Designing a nanobody against a nuclear transport factor 2 family protein

The target is a nuclear transport factor 2 family protein from Actinomycetes.

Target sequence: MSETDELAQLGATVEALAAKVRALEDQVEIAQLVAQYGPAVDSGSGEAAAALWTEDGVFDAIPHLRMEGRDGIVGMVHGSGHQSVIHNGCGHVLTAPHVVVDGDHATGRSHALHLRWDAEAGRFWVFQVSANTWRWVRT

Starting nanobody sequence: QVQLVESGGGLVQPGGSLRLSCAASRSIENLLSVGWYRQAPGKERESVASHYGNGYTNYADSVKGRFTISRDNAKNTVYLQMNSLKPEDTAVYYCTTYDEMTGEASWGQGTQVTVSS

The predicted pose of the binder on its target:
């Protein structure tokens, strides 16, 4: 193999490795985004929750809740309905998502456990288990 | 559970207006959402307007700029002001609420809106 052929092969290898690193970095970044959701909504931190979405992002819980954009998410978190749930004790525990990255986009699936405090029993209980579908974009 | 009773439907000419009311049997103040759906003959029920939390509202694209949802928590009543009505708006309109605390959705029996010359 000529020296020129070796340099071309090394260049191709570096490009392939850089692509793999970007894909792994995306997986980690997505995991960090998902991990922030529960704490943000459970603490009533509407701006922190909304920051996890793009400006045109959508939260869609068919059929009863669809929020478009960050203002919609802030409105939901700060609303008296959600604040009542927080004040009685709740937890949103999200499972690690299965994530498929494709360029500047990713899709994924996970479960979420919605836990509620039962003051009489002195324990949390599982109010709801949901199946979540995610779409992420690189900004 | 919340019982919901709609009123204000009727027959109206294109370009006209109607105001729907929805009386709730209990407080609506702490519900996650209140809203309006509609169902035209042969079609699936679709969301029209929703009112959440601290005043955030959401509208179907087909009604934006023409319809306005509001609520009066003191009267436990949800309203839908419908302006510039079109024949495509003909449907049964349903009031709905969702209580995040219980996970319970409630639906009214519906009120007919007919837009016809």
């Amino acid at each position: 193999m000529s020296e020129t052929d070796e340099l071309a092969q090394l260049g191709a290898t570096v490009e392939a490795l850089a692509a793999k690193v970007r894909a792994l970095e995306d997986q980690v970044e997505i995991a960090q985004l998902v991990a922030q959701y529960g704490p943000a909504v459970d603490s009533g931190s509407g701006e922190a929750a909304a920051a996890l979405w793009t400006e045109d992002g959508v939260f869609d819980a068919i059929p009863h809740l669809r929020m478009e954009g960050r203002d919609g998410i802030v409105g939901m978190v700060h609303g008296s309905g959600h604040q009542s749930v927080i004040h009685n004790g709740c937890g949103h525990v999200l499972t690690a998502p299965h994530v498929v990255v494709d360029g500047d986009h990713a899709t994924g699936r996970s479960h979420a456990l919605h836990l509620r405090w039962d003051a009489e029993a002195g324990r949390f209980w599982v109010f709801q288990v949901s199946a979540n579908t995610w779409r992420w974009v690189r900004t | 559970q919340v019982q919901l009773v709609e009123s204000g439907g009727g027959l109206v000419q294109p370009g006209g207006s109607l105001r729907l009311s929805c009386a709730a049997s209990r407080s609506i103040e702490n519900l996650l959402s209140v809203g309006w759906y509609r169902q035209a003959p042969g079609k699936e029920r679709e969301s029209v307007a929703s009112h959440y939390g601290n005043g955030y509202t959401n509208y179907a694209d087909s009604v934006k700029g023409r319809f306005t949802i509001s609520r009066d928590n003191a009267k436990n009543t949800v309203y839908l002001q419908m302006n510039s009505l079109k024949p495509e708006d003909t449907a049964v309109y349903y009031c709905t609420t969702y209580d995040e605390m219980t996970g319970e959705a409630s639906w009214g029996q519906g009120t007919q809106v007919t837009v016809s010359s």

All structures and outcomes here are computed predictions, not measurements.

Is predicted binding to the target preserved in the G53S/Y56L/A105V mutant? No, it is reduced relative to the starting design, which remains the running best. In the starting binder, G53 in CDR2 grazes target S80. Its loop neighbour Y56 lies against target M67 and G72 and hydrogen bonds to the backbone of target E68, while A105 in CDR3 rests on target H64. Leucine cannot make the tyrosine's hydrogen bond, and the other two replacements add bulk. However, the mutant cannot be placed reliably on the target, so the cause is uncertain.

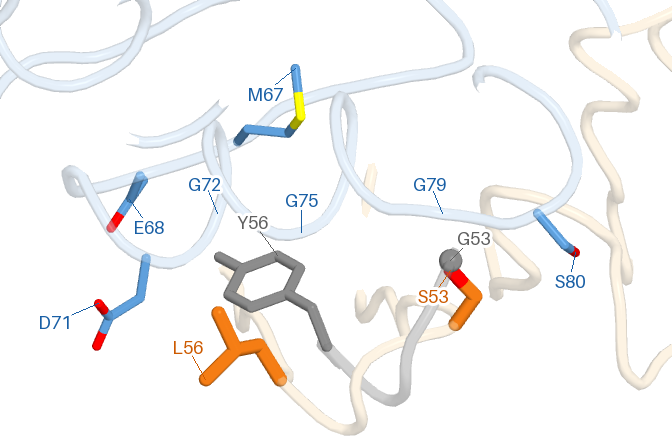
Y56L and G53S near target M67, E68, G72 and S80, with old side chains in gray, new ones in orange and target residues in blue. In every panel, a dashed line is a polar contact in that particular model; the text goes by what most predictions agree on, which may be fewer bonds.

Could G53L alone give the binder a tighter hold on the target? No, the predicted hold is looser. The glycine's light contact with target S80 gives way to an uncertain binding arrangement. Both mutants with a side chain at position 53 fare worse, which suggests that CDR2 needs glycine's small size or backbone freedom here.

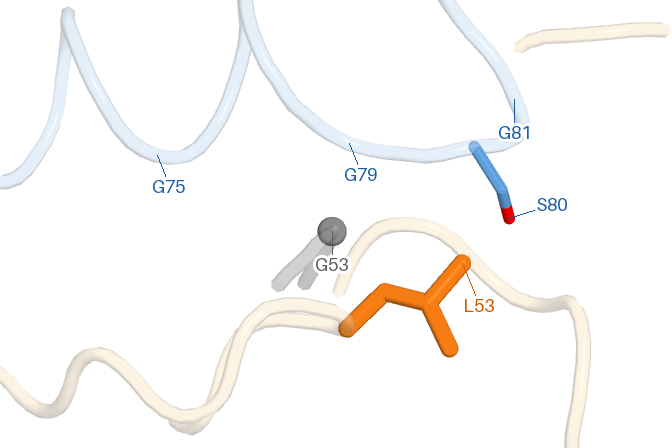
G53L with target G75, G79, S80 and G81.

If we swap in L31T/N58S, does the binder hold onto the target any differently? Yes, it is predicted to hold on far better, and this mutant becomes the running best. In CDR1, L31 only brushes target G81, whereas the smaller, polar threonine brushes target S80, G81 and S84. In CDR2, position 58 moves its light contacts from target R66 and E68 to target D71 and G72.

The whole binder also shifts. Its framework residue Y37 switches a hydrogen bond from the backbone of target P63 to that of target L65, binder S47 settles against target R66, and binder Y52 meets target G75. Hydrogen bonds from binder E29 to target S80 and from binder S33 to target H64 are lost. The smaller side chains may permit a better seating, but neither replacement can be credited alone.

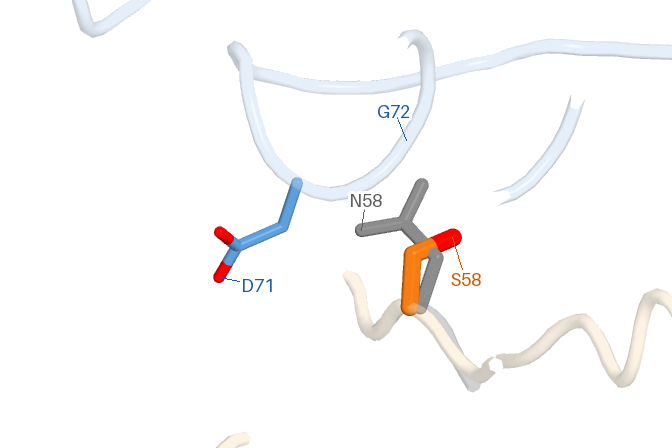
N58S beside target D71 and G72, with the old binder laid onto the new pose.

How would you characterise the effect of A105G? It is favourable: predicted binding improves, and the glycine joins the running best. Removing the methyl group reduces this CDR3 position's contact with target H64 to a faint one. Meanwhile, binder T96 gains a hydrogen bond to the backbone of target H64, and binder S33 comes to rest on target L65. Giving up a small contact may let neighbouring residues approach this target strand more closely.

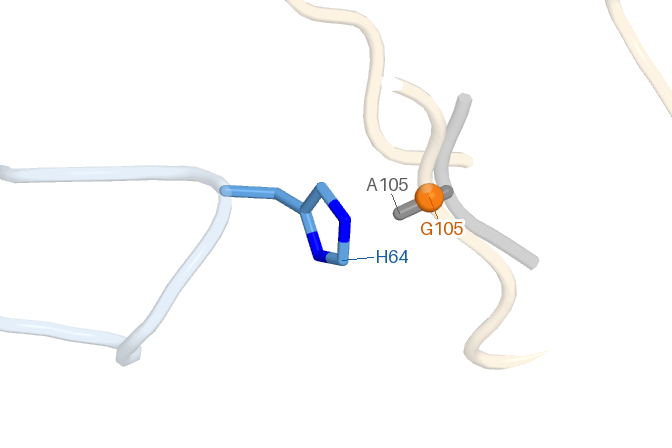
A105G beside target H64.

Could you tell me whether N30D/Y59F/G105V loses or gains affinity relative to the running best? It is predicted to lose affinity and is set aside. In CDR1, position 30 keeps its backbone hydrogen bond to target S80 but loses one to target G81. In CDR2, position 59 loses its hydroxyl and its slight contact with target E68. Valine at 105 restores packing against target H64, but the binder's recently gained T96 and S33 contacts disappear, as does that between binder Y52 and target L65. This fits the idea that bulk at 105 holds the strand away, although the valine is not tested alone.

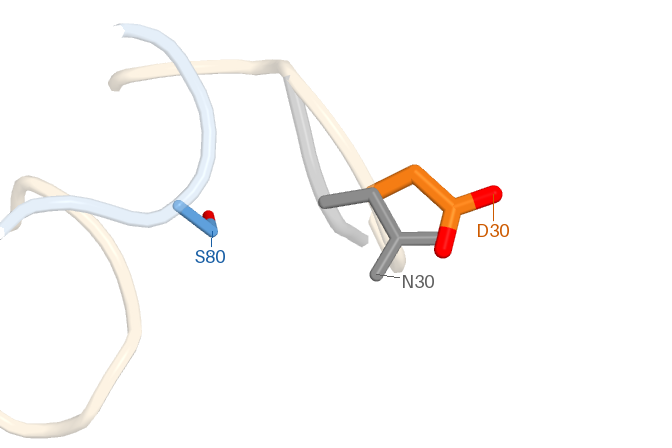
N30D beside target S80.

What is S58E/S106P likely to do to binding? It is predicted to diminish it greatly. In the running best, binder S58 sits against target D71, and S106 in CDR3 skims target H64. No dependable arrangement emerges for the mutant. Glutamate could put a negative charge beside the target's aspartate, and proline could distort the end of CDR3, but these possibilities cannot be separated.

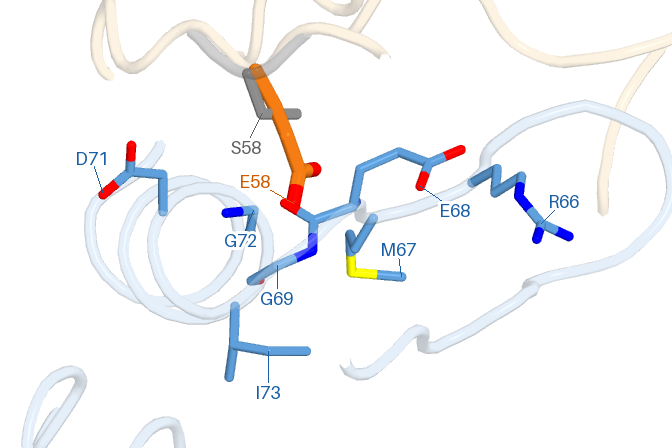
S58E near target R66, E68, D71 and G72, with the mutant laid onto the earlier design's pose.

Is binding preserved in the T97P/G105S/S106I mutant? No, predicted binding is sharply reduced. All three original CDR3 residues lie at the fringe of target H64, and the mutant's position on the target is unresolved. Proline removes a backbone hydrogen bond donor, while serine and isoleucine add bulk. Any of these might disturb the approach to the histidine.

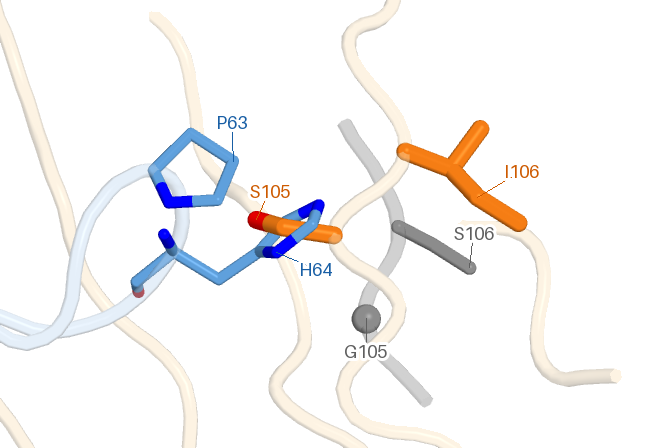
G105S and S106I near target P63 and H64, with the mutant laid onto the earlier design's pose.

Could Y56S/Y59H/G105S tighten the binder's hold? No, the modelled hold is much looser. In the running best, binder Y56 lies against G75 and H78 of a target helix, while binder Y59 and G105 just reach target E68 and H64, respectively. The mutant has no trustworthy placement, so its contacts cannot explain the loss. It is another setback involving a side chain at 105, though the CDR2 replacements may also matter.

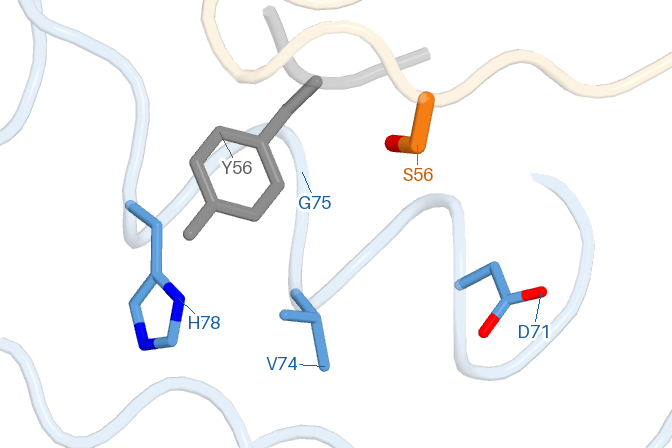
Y56S with target D71, V74, G75 and H78.

If we swap in T102F, does the binder hold on any differently? Yes, its predicted hold is far weaker. T102 in CDR3 makes only glancing contact with target F127. Two phenylalanines can stack, but no convincing complex emerges here. Because this replacement comes alone, the loss belongs to it: perhaps the ring has too little room, or the loop depends on the small, polar threonine.

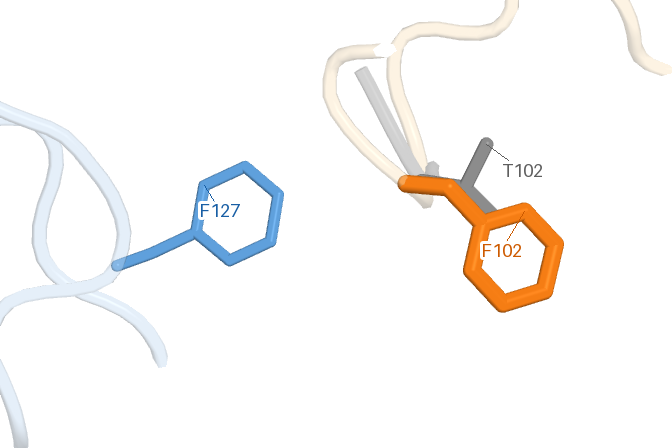
T102F beside target F127.

How would you describe the effect of N30D/M101I? It is neutral: predicted binding is about the same, and the pair is not carried forward. In CDR3, the branched isoleucine keeps the backbone hydrogen bond to target R116 but loses the longer methionine's contacts with target S84 and V85. Binder D30 trades backbone hydrogen bonds to target S80 and G81 for a side-chain bond and packing with S80. Binder T31 and N54 also gain contacts around target S80, while binder S33 and E100 lose some elsewhere. These changes may roughly cancel.

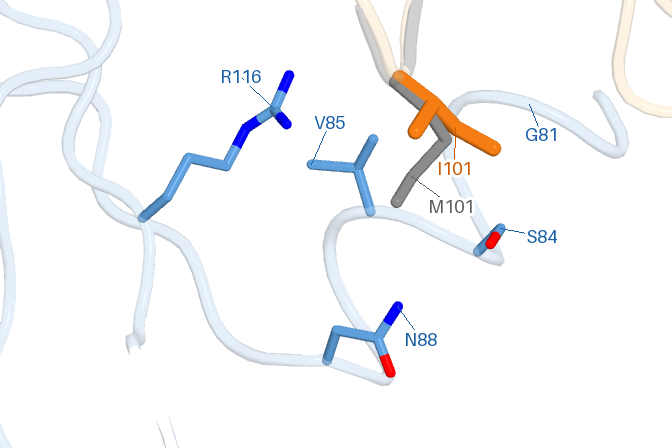
M101I with target S84, V85, N88 and R116.

Would you say that E100D loses or gains affinity relative to the running best? Neither is predicted, so the glutamate stays. The shorter aspartate in CDR3 gives up packing against target H82 and V85, along with a hydrogen bond to that histidine's side chain. It keeps the contact with target G81 and the hydrogen bonds to the target's H82 backbone and R116. Glutamate's full reach therefore seems dispensable.

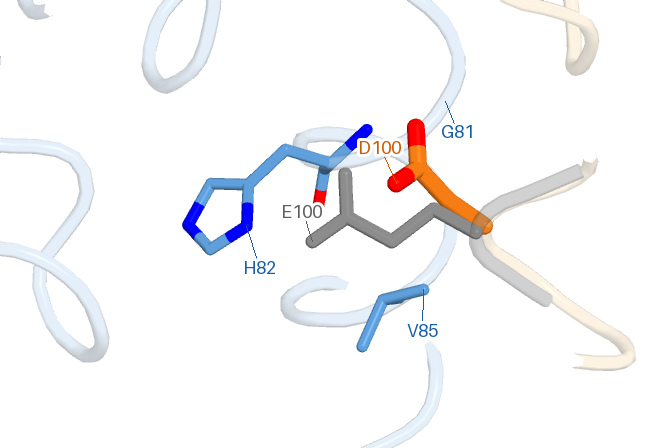
E100D with target G81, H82 and V85.

What is Y98L likely to do to binding? It is expected to do little, and the running best is unchanged. The CDR3 tyrosine covers target H64 and L65, whereas leucine meets only L65. Binder T96 moves its hydrogen bond from the backbone of target H64 to the side chain, and binder E100 loses its hydrogen bonds to target H82. A hydrophobic contact with target L65 may be enough at position 98, with or without a ring.

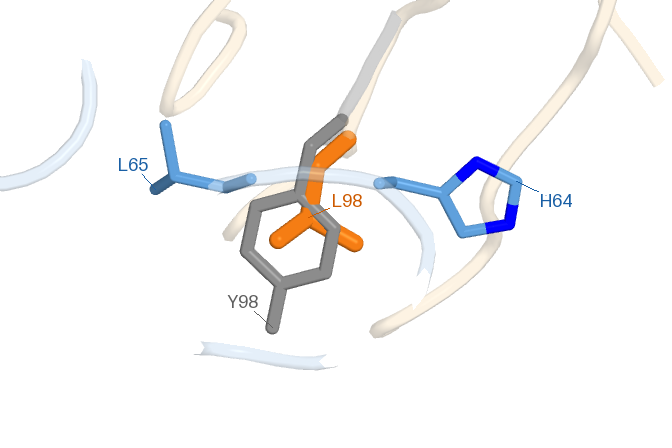
Y98L with target H64 and L65.

Is binding preserved in the S50Y/Y56G/E100Q mutant? It is predicted to be preserved and improved, and all three replacements enter the running best. In CDR2, S50 offers only a hydrogen bond to the backbone of target R66. Tyrosine instead lies along target H64, L65 and R66 and hydrogen bonds to the backbone of the first two. Glycine at 56 gives up the ring's packing against target G75 and H78, leaving a faint contact with G75. The uncharged binder Q100 still rests on target H82 and keeps its backbone bond to target R116, but loses glutamate's other contacts.

Elsewhere, binder Y52 gains a hydrogen bond to the backbone of target R66, and binder T31 engages target S80, while binder S33 and Y37 lose contacts with the target strand. A ring tipped with a hydroxyl suits an exposed strand, making Y50 a plausible contributor, but the gain belongs to the three replacements together.

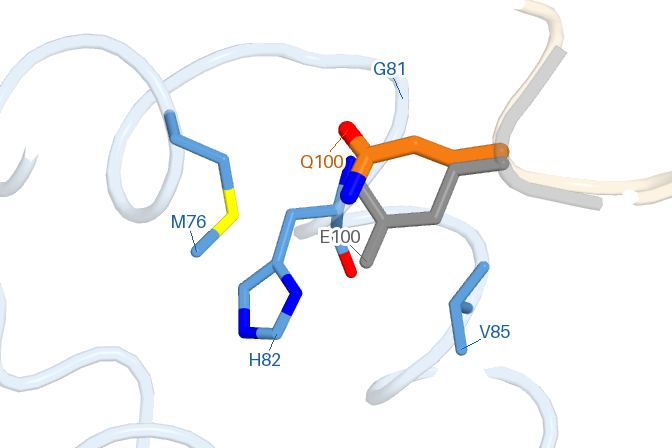
E100Q with target M76, G81, H82 and V85.

Could N54D give the binder a tighter hold? No, the predicted hold stays similar, and the asparagine is kept. Aspartate at this CDR2 position retains the hydrogen bond to the backbone of target S80, bonds to its side chain too, and presses against it. However, binder N30 and T31 lose their backbone bonds to that same serine, so the new contacts may simply replace old ones.

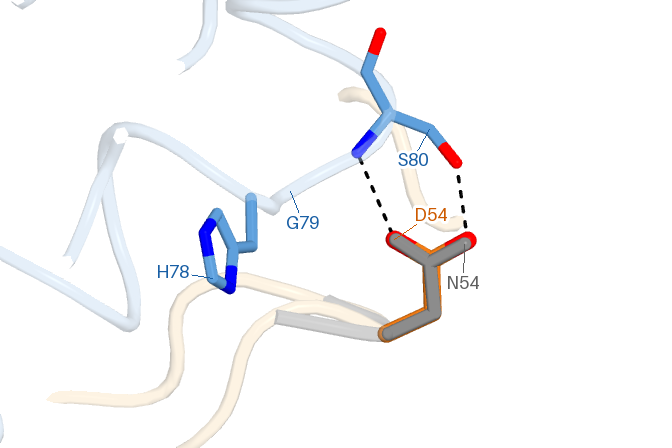
N54D with target H78, G79 and S80.

If we swap in Y52F, does the binder hold on any differently? Yes, it is predicted to hold on less well, so the tyrosine stays. Phenylalanine at this CDR2 position still lies against target L65, M67, G75 and M76, but loses the contact with target G72 and the hydrogen bond to the backbone of target R66. Binder T31 and N54 also lose contacts with target S80. New hydrogen bonds from the binder's F52 backbone, Y37 and S58 apparently do not compensate. Since only a hydroxyl is removed, that group probably helps anchor the loop.

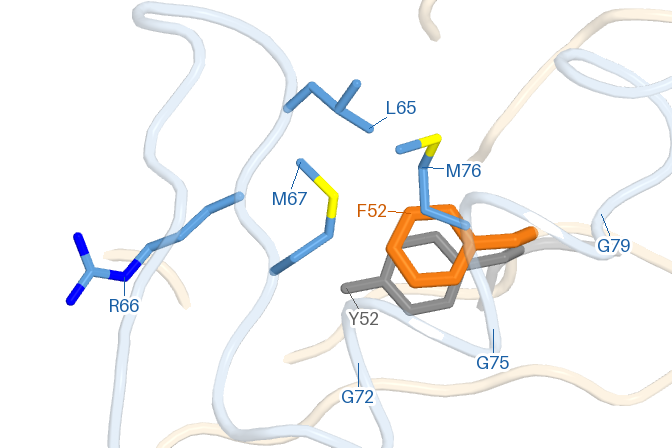
Y52F with target L65, R66, M67, G72, G75 and M76.

How would you characterise the effect of N30D on its own? It is neutral: predicted binding is essentially unaltered, and the replacement is not kept. Both residues hydrogen bond to target S80 through the CDR1 backbone, which may explain why the added charge matters little.

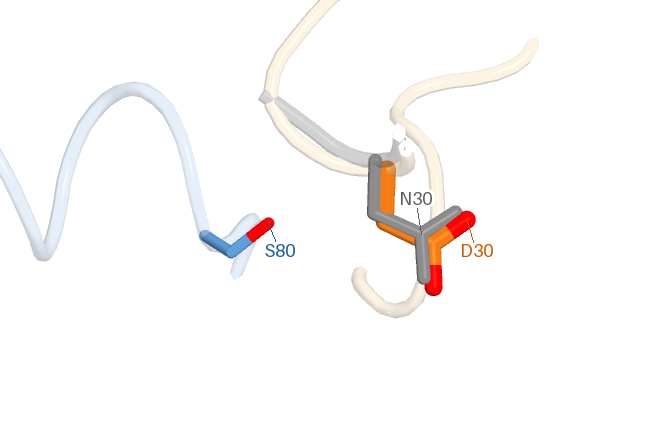
N30D with target S80.

The best design overall carries L31T/S50Y/Y56G/N58S/E100Q/A105G. It is predicted to bind far better than the starting nanobody, and its interface is modelled with confidence.

Final nanobody sequence: QVQLVESGGGLVQPGGSLRLSCAASRSIENTLSVGWYRQAPGKERESVAYHYGNGGTSYADSVKGRFTISRDNAKNTVYLQMNSLKPEDTAVYYCTTYDQMTGEGSWGQGTQVTVSS

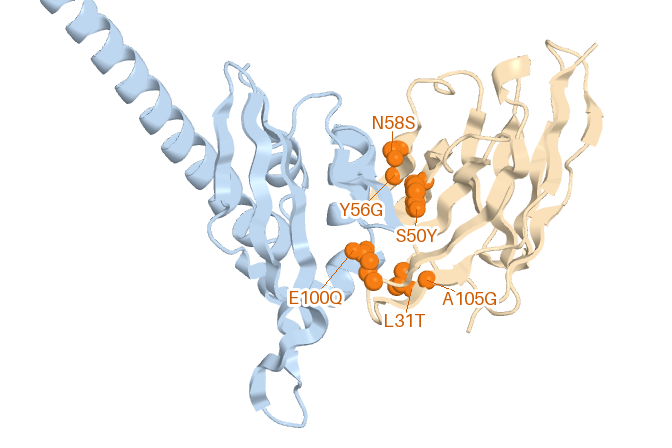
The whole final complex, with the target in pale blue, the binder in pale orange and side chains that differ from the start as orange spheres.

The predictions favour a binder that covers the target strand from H64 to M67 and hydrogen bonds to its backbone. Tyrosines at binder positions 50 and 52 do both, with the clearest evidence for the hydroxyl of Y52. Binder S47, T96 and W107 support this patch, as does a hydrophobic residue at 98, either tyrosine or leucine. On the neighbouring helical surface, binder N30, T31 and N54 hydrogen bond to target S80, while binder Q100 and M101 cover target H82, S84 and V85 and reach target R116 through their backbones. This side is more tolerant, accepting aspartate at binder position 30, 54 or 100 with little predicted change.

The predictions also favour small residues around these contacts: glycine at binder positions 53 and 105 and, as parts of combined replacements, threonine at 31, glycine at 56 and serine at 58. They argue against adding bulk at 53 or 105, placing phenylalanine at 102, or removing the hydroxyl at 52. Glutamate at 58 and proline at 97 or 106 are also suspect, though each appears only alongside other replacements.